Client: What surface of the target, a DUF488 domain-containing protein from unclassified Candidatus Rokubacteria, does my 64-residue minibinder cover?

Target: MIRTKRIYEPGQIQDGNRVLVMRLWPRGIRKETVDLWLRDLGADPANIKAWKAGRLEWPEMRRRYLAGLRRPEAQASLAKLRALARLGRVTLLCSCEDETRCHRGLLKQALNRAPRRTQKHAGGTDP

Starting binder: QSDEEEIERSAFAFFALNGGNEEVLKRLYRNEIKRRFFKEKGVDDFEEFVKYFLELYEKYFKKQ

Co-folded model of the target and the binder:
């Protein structure tokens, strides 16, 4: 199960595995409050800066972030994240205030998506 | 107690998926949020923490 939380909100044991998904380490955060740093799942800082300055709209920000997930290192991090989420609770952390307008929300949606096609085996996989 | 079981499973999953070695255990032990939880359960030092994780292995993986 995947949850999200802002990194500056108090950490709780119910967060399970606390995974930071930022390219740069946020100021004022001690490493002992984060379990895993998957920087390759962070949004591009230049795109974050442009978005905060109003020079980039959310749909384009979303498109760029999702396209960036195709890189091999991002895919490797996603595989690790999926493995953790299958076995336990994961809470994705970033500094953005609005989950619906940040990459941690996009990751949560993608990873919590109902597996309607889990049984849609590519043909019963190997009967 | 299903919340506690989820928390325990989550910590063990992290340990197992990140190499399952002493350095990973030390990282978990140093986690301030988890230390508070384990301290409340009577795990007061690193040796007790190691024993705790051996019990998690018995609980979740030895039975195959």
């Amino acid at each position: 199960m995947i949850r999200t939380k802002r990194i500056y909100e108090p950490g709780q044991i119910q967060d399970g595995n606390r995974v930071l998904v930022m390219r740069l380490w946020p100021r004022g955060i001690r490493k002992e409050t984060v379990d895993l740093w998957l920087r390759d799942l962070g949004a591009d800082p230049a795109n974050i800066k442009a978005w905060k300055a109003g020079r980039l709209e959310w749909p384009e920000m979303r498109r760029r972030y999702l396209a960036g997930l195709r890189r091999p290192e991002a895919q490797a991090s996603l595989a690790k994240l999926r493995a953790l989420a299958r076995l336990g609770r994961v809470t994705l952390l970033c500094s953005c205030e609005d989950e619906t307008r940040c990459h941690r929300g996009l990751l949560k949606q993608a990873l919590n998506r109902a597996p309607r096609r889990t049984q849609k085996h590519a043909g019963g996989t190997d009967p | 107690q299903s919340d506690e079981e989820e928390i325990e499973r989550s910590a063990f999953a992290f340990f197992a998926l990140n190499g399952g070695n002493e350095e990973v255990l030390k990282r978990l032990y140093r986690n301030e949020i988890k230390r508070r939880f384990f301290k409340e359960k009577g795990v007061d030092d690193f040796e007790e923490f190691v024993k705790y994780f051996l019990e998690l292995y018995e609980k979740y993986f030895k039975k195959q």

Consultant: It covers the target's G11 to R18 stretch, the region from E32 to L36, and a helix bearing A83, L84 and L87 that leads to R89. All structures and binding effects here are computed, not measured.

Client: The first candidate swaps the binder's L to I at position 17 and K to R at position 34. How does it fare?

Consultant: It is expected to help and becomes the reference, the design to beat. Isoleucine keeps leucine's contacts with target A83, L84 and L87 and adds K80. Arginine retains lysine's salt bridge to target D35 and hydrogen bond to the G16 backbone, while also touching I13 and bonding to N17. Either swap could be responsible.

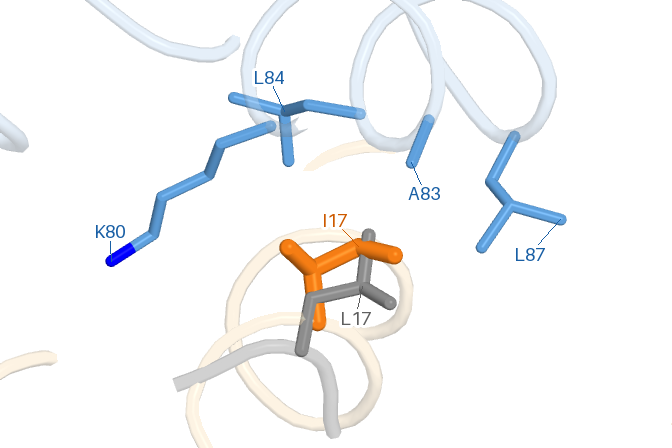
L to I at position 17 beside target K80, A83, L84 and L87, with old side chains gray, new ones orange and target residues blue. Only one of the repeated predictions is pictured each time, with dashes for its possible hydrogen bonds; the text follows the consensus of the predictions, so the two can differ.

Client: What about A to S at position 13 with I to P at position 33?

Consultant: That is predicted to be strongly deleterious. Serine adds a hydrogen bond to target N17, but proline keeps only Q12 and I13 of isoleucine's partners, losing G11, R18 and T33. Lost packing is a plausible cause.

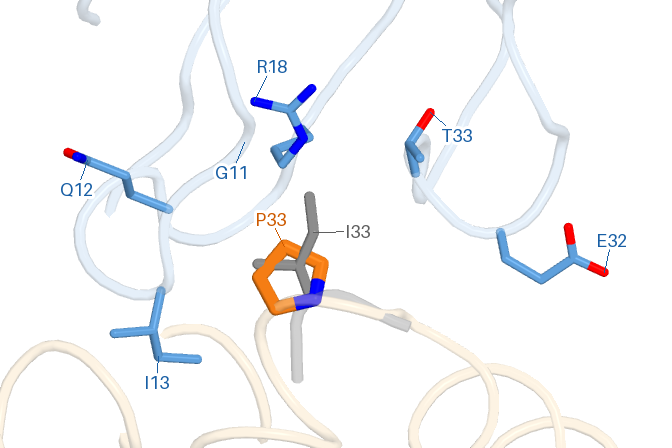
I to P at position 33, with target G11, Q12, I13, R18 and T33.

Client: And I to A at position 7 with E to S at position 32?

Consultant: This pair is computed to be favorable and joins the reference. Alanine still touches target I13. Serine gives up a salt bridge to target R30 but keeps the backbone pairing with target E32 and adds a hydrogen bond to that backbone. Removing a negative charge beside the target's glutamate may relieve repulsion.

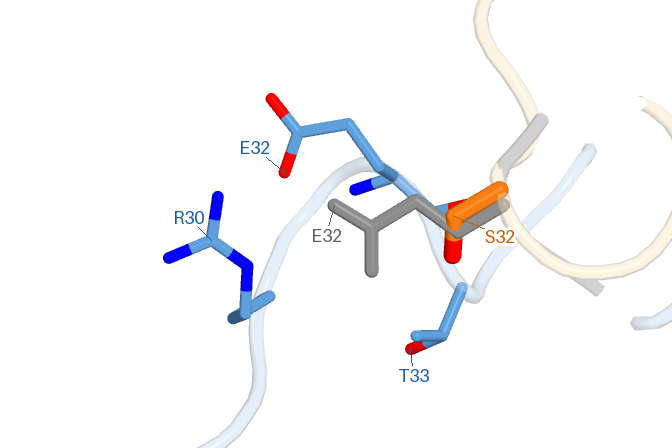
E to S at position 32, with target R30, E32 and T33.

Client: I to F at position 17 and R to G at position 30?

Consultant: Expect it to hurt. The ring reaches target K80 but leaves L87, and binder N18 loses its hydrogen bond to K80, so phenylalanine may fit this helix poorly. Position 30 only grazes target E32 either way, though glycine could loosen the binder's own helix.

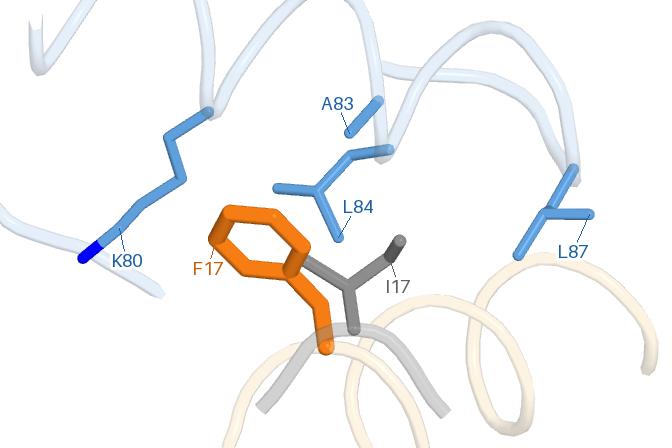
I to F at position 17, with target K80, A83, L84 and L87.

Client: R to W at position 9 and R to Y at position 34?

Consultant: The prediction is heavily unfavorable. Tryptophan trades packing on target L87 and G88 for a hydrogen bond to the L87 backbone. Tyrosine touches target I13 and still bonds to G16, but loses the N17 bond and, being uncharged, the D35 salt bridge.

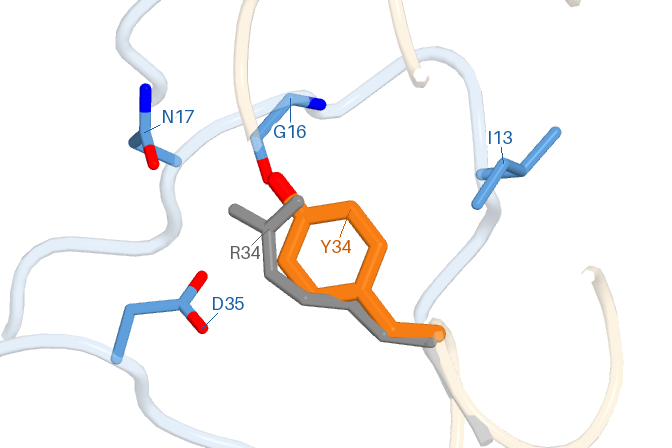
R to Y at position 34, with target I13, G16, N17 and D35.

Client: F to N at position 14, I to T at position 33 and R to T at position 34?

Consultant: Together they are expected to hurt badly. Asparagine bonds to target N17 where the ring rested against N17 and D35. Threonine at 33 holds only target Q12 and I13, and threonine at 34 hardly reaches D35. The shorter side chains probably leave gaps.

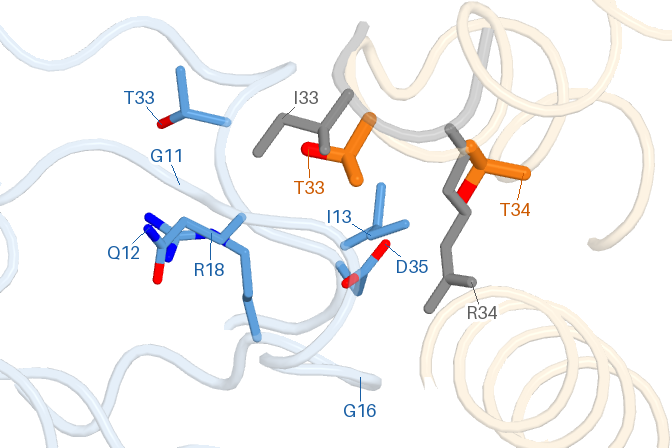
I to T at position 33 and R to T at position 34, with target I13, G16, R18 and D35.

Client: N to M at position 18, alongside R to Y at position 34?

Consultant: It is predicted to be deleterious. Methionine replaces a hydrogen bond to target K80 with packing on L36 and K80, while tyrosine again forfeits N17 and D35. The setback is smaller than with the earlier tyrosine, suggesting that the accompanying swap matters too.

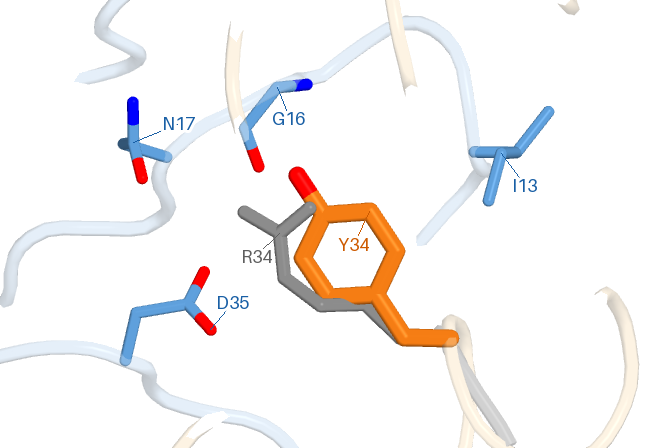
R to Y at position 34, with target I13, G16, N17 and D35.

Client: E to Y at position 6 and R to Y at position 30?

Consultant: That is computed to be unfavorable. Tyrosine at 6 exchanges target M1 for Q14 and gains a hydrogen bond to R89, while position 30 stays peripheral. Binder R9 comes off target L87 and G88, which may offset the gain.

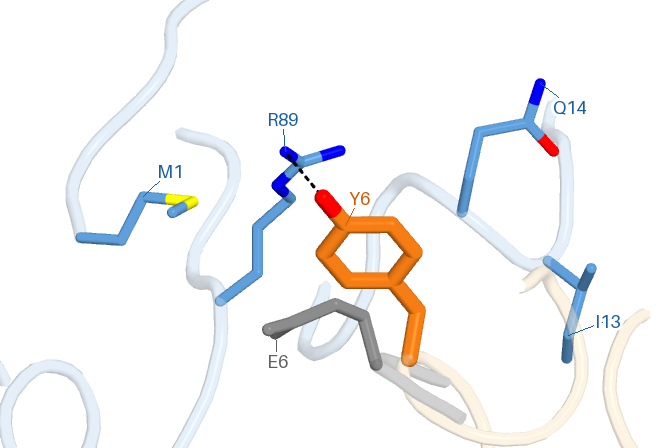
E to Y at position 6, with target M1, Q14 and R89.

Client: A to F at position 13 and R to L at position 34?

Consultant: These should hurt greatly, by the predictions. Phenylalanine touches target L87 just as alanine does, so its bulk adds no partner. Leucine's nonpolar side chain cannot reproduce arginine's bonds to target G16, N17 and D35.

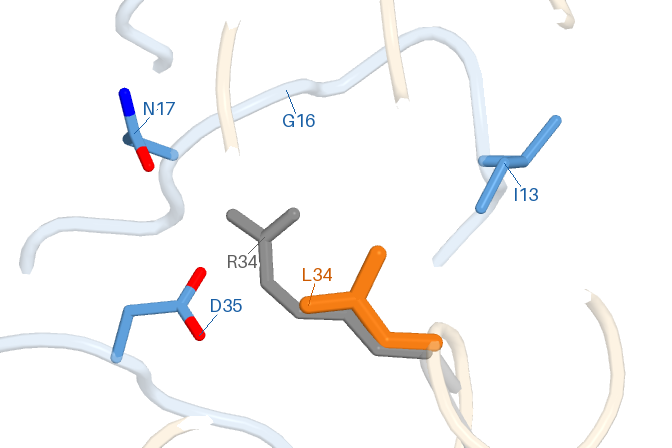
R to L at position 34, with target I13, G16, N17 and D35.

Client: E to Y at position 6, R to L at position 27 and R to K at position 30?

Consultant: The trio is predicted to be deleterious. Tyrosine again bonds to target R89, and binder R9 again leaves L87 and G88. Leucine loses faint contacts with target D35 and L36, lysine changes little, and binder R34 releases the G16 backbone.

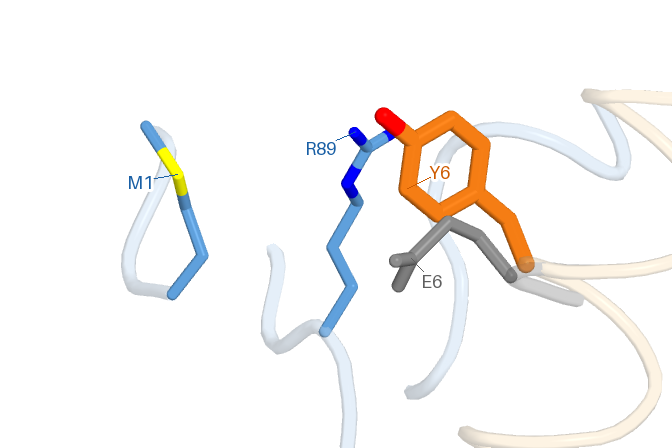
E to Y at position 6, with target M1 and R89.

Client: R to W at position 9, I to F at position 17 and N to E at position 18?

Consultant: This is expected to hurt. Both aromatic residues give up packing on target L87, although tryptophan bonds to its backbone. Glutamate might seem a natural partner for target K80, yet it only brushes it, and asparagine's hydrogen bond is gone.

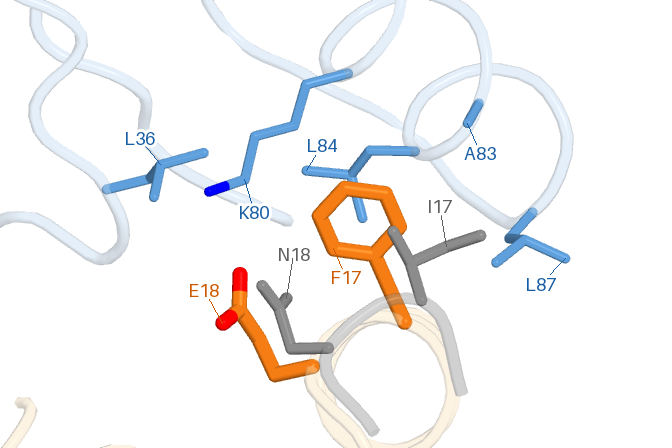
I to F at position 17 and N to E at position 18, with target L36, K80, A83, L84 and L87.

Client: E to Q at position 6, S to Q at position 10 and A to L at position 13?

Consultant: It is computed to be very unfavorable. The binder has no reliable placement, so new contacts cannot be read. In the reference, S10 lies against target G16 and N17, and A13 against L87; larger residues may not fit there.

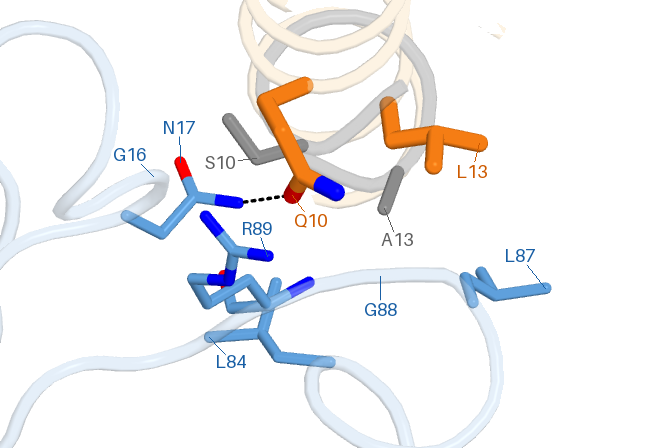
S to Q at position 10 and A to L at position 13, with target G16, N17, L84 and L87.

Client: A to G at position 13 and I to L at position 17?

Consultant: The swaps are predicted to be neutral, so the reference stands. Glycine weakens the contact with target L87, while leucine covers the same A83, L84 and L87 as isoleucine. Either aliphatic residue seems to suit that nonpolar patch.

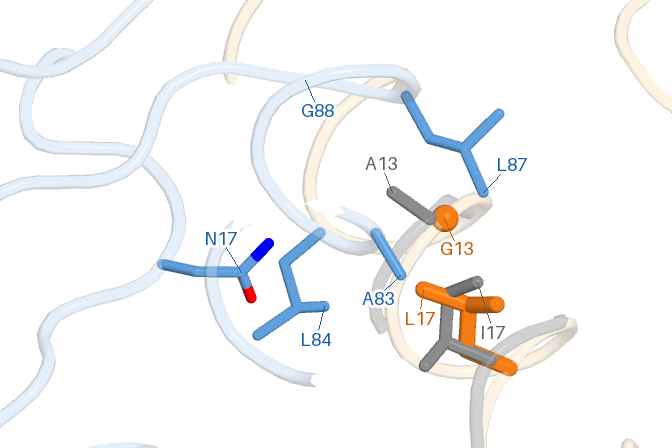
I to L at position 17 and A to G at position 13, with target A83, L84 and L87.

Client: E to M at position 6 and R to S at position 34?

Consultant: They are expected to hurt. Methionine trades target M1 for G88 and keeps R89. Serine makes no lasting contact, presumably being too short for arginine's three target partners.

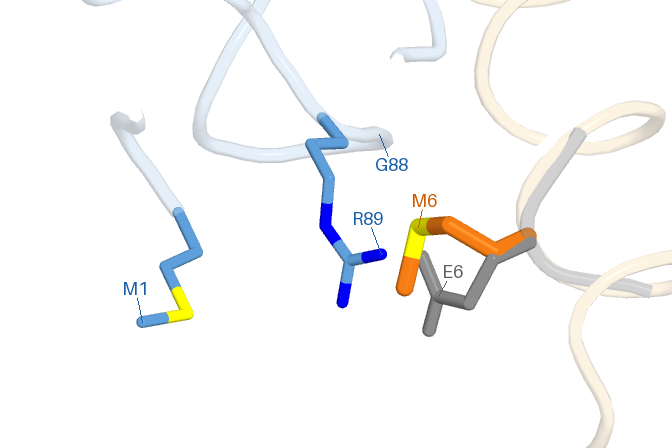
E to M at position 6, with target M1, G88 and R89.

Client: A to M at position 13 and I to R at position 33?

Consultant: The computed effect is strongly unfavorable. Methionine adds target L84, but binder I17 loses L87, hinting at crowding. Arginine gains bonds to target G16 and D35, yet loses T33 and brings its charge close to the positive R18, which may repel it.

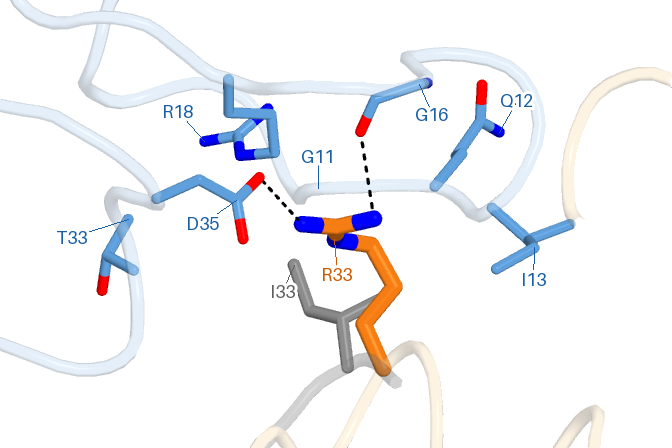
I to R at position 33, with target I13, G16, R18, T33 and D35.

Client: F to L at position 14 and R to F at position 34?

Consultant: That pairing is predicted to be highly deleterious. Leucine only skims target N17 and D35, where the ring sat firmly. Phenylalanine at 34 touches target I13 but makes none of arginine's polar bonds, so both swaps weaken the contact with D35.

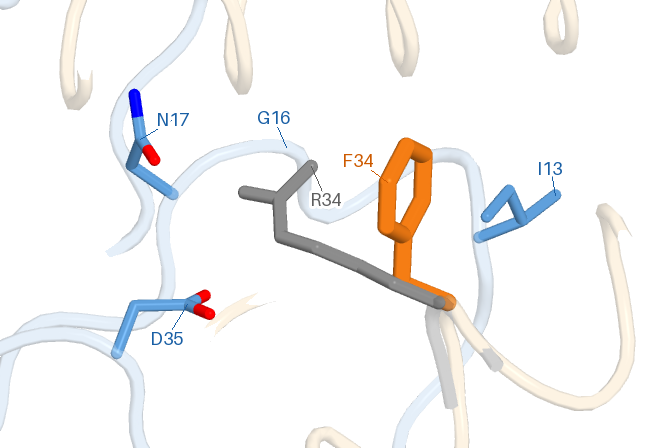
R to F at position 34, with target I13, G16, N17 and D35.

Client: F to L at position 14 and F to Y at position 61?

Consultant: This candidate is computed to be unfavorable. Leucine shifts from target N17 and D35 to L84. Tyrosine loses phenylalanine's contact with target L87, perhaps because its hydroxyl suits that nonpolar spot poorly.

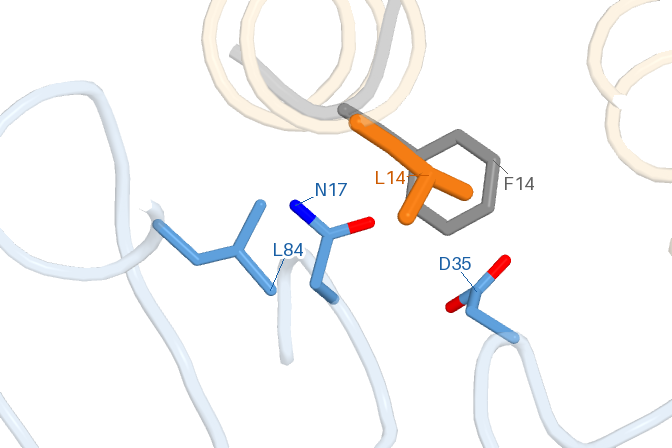
F to L at position 14, with target N17, D35 and L84.

Client: E to I at position 6, N to S at position 31 and V to I at position 43?

Consultant: These are predicted to be beneficial and are carried forward. Isoleucine at 6 lies against target Q14 and R89 instead of M1 and R89. Binder R9 and S10 gain hydrogen bonds to the backbones of target L87 and R89. Serine loses asparagine's bond to target D35, and position 43 has no stable target contact either way. Similar gains appear in unfavorable candidates, so contacts alone do not explain this result.

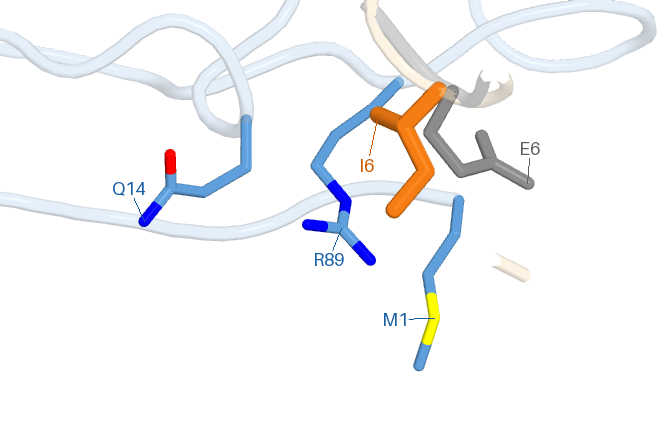
E to I at position 6, with target M1, Q14 and R89.

Client: Which design is best overall, and what does this target want?

Consultant: That last candidate, with a confidently modelled interface and a large predicted improvement over the start.

Final binder: QSDEEIAERSAFAFFAINGGNEEVLKRLYRSSIRRRFFKEKGIDDFEEFVKYFLELYEKYFKKQ

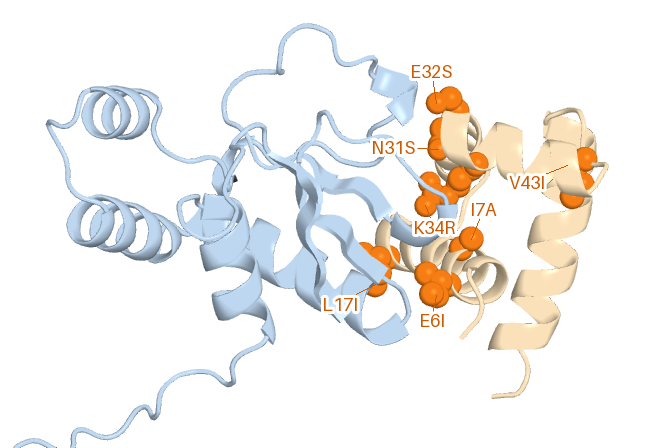
The final complex, with target pale blue, binder pale orange and side chains changed from the start as orange spheres.

Consultant: Because the swaps come in groups, individual preferences are inferences. The predictions favor arginine at binder position 34 for target N17 and D35, isoleucine at 33 against target G11 to I13 and R18, and phenylalanine at 14 over target N17 and D35. Along the target's K80 to L87 helix, they favor isoleucine or leucine at 17, asparagine at 18, arginine at 9 and phenylalanine at 61. Small residues suit 10 and 13, as does an uncharged serine at 32, opposite target E32.

They argue against bulk at 13, a ring at 17, tyrosine at 6, a shorter or positive side chain at 33, and losing the long, positive side chain at 34.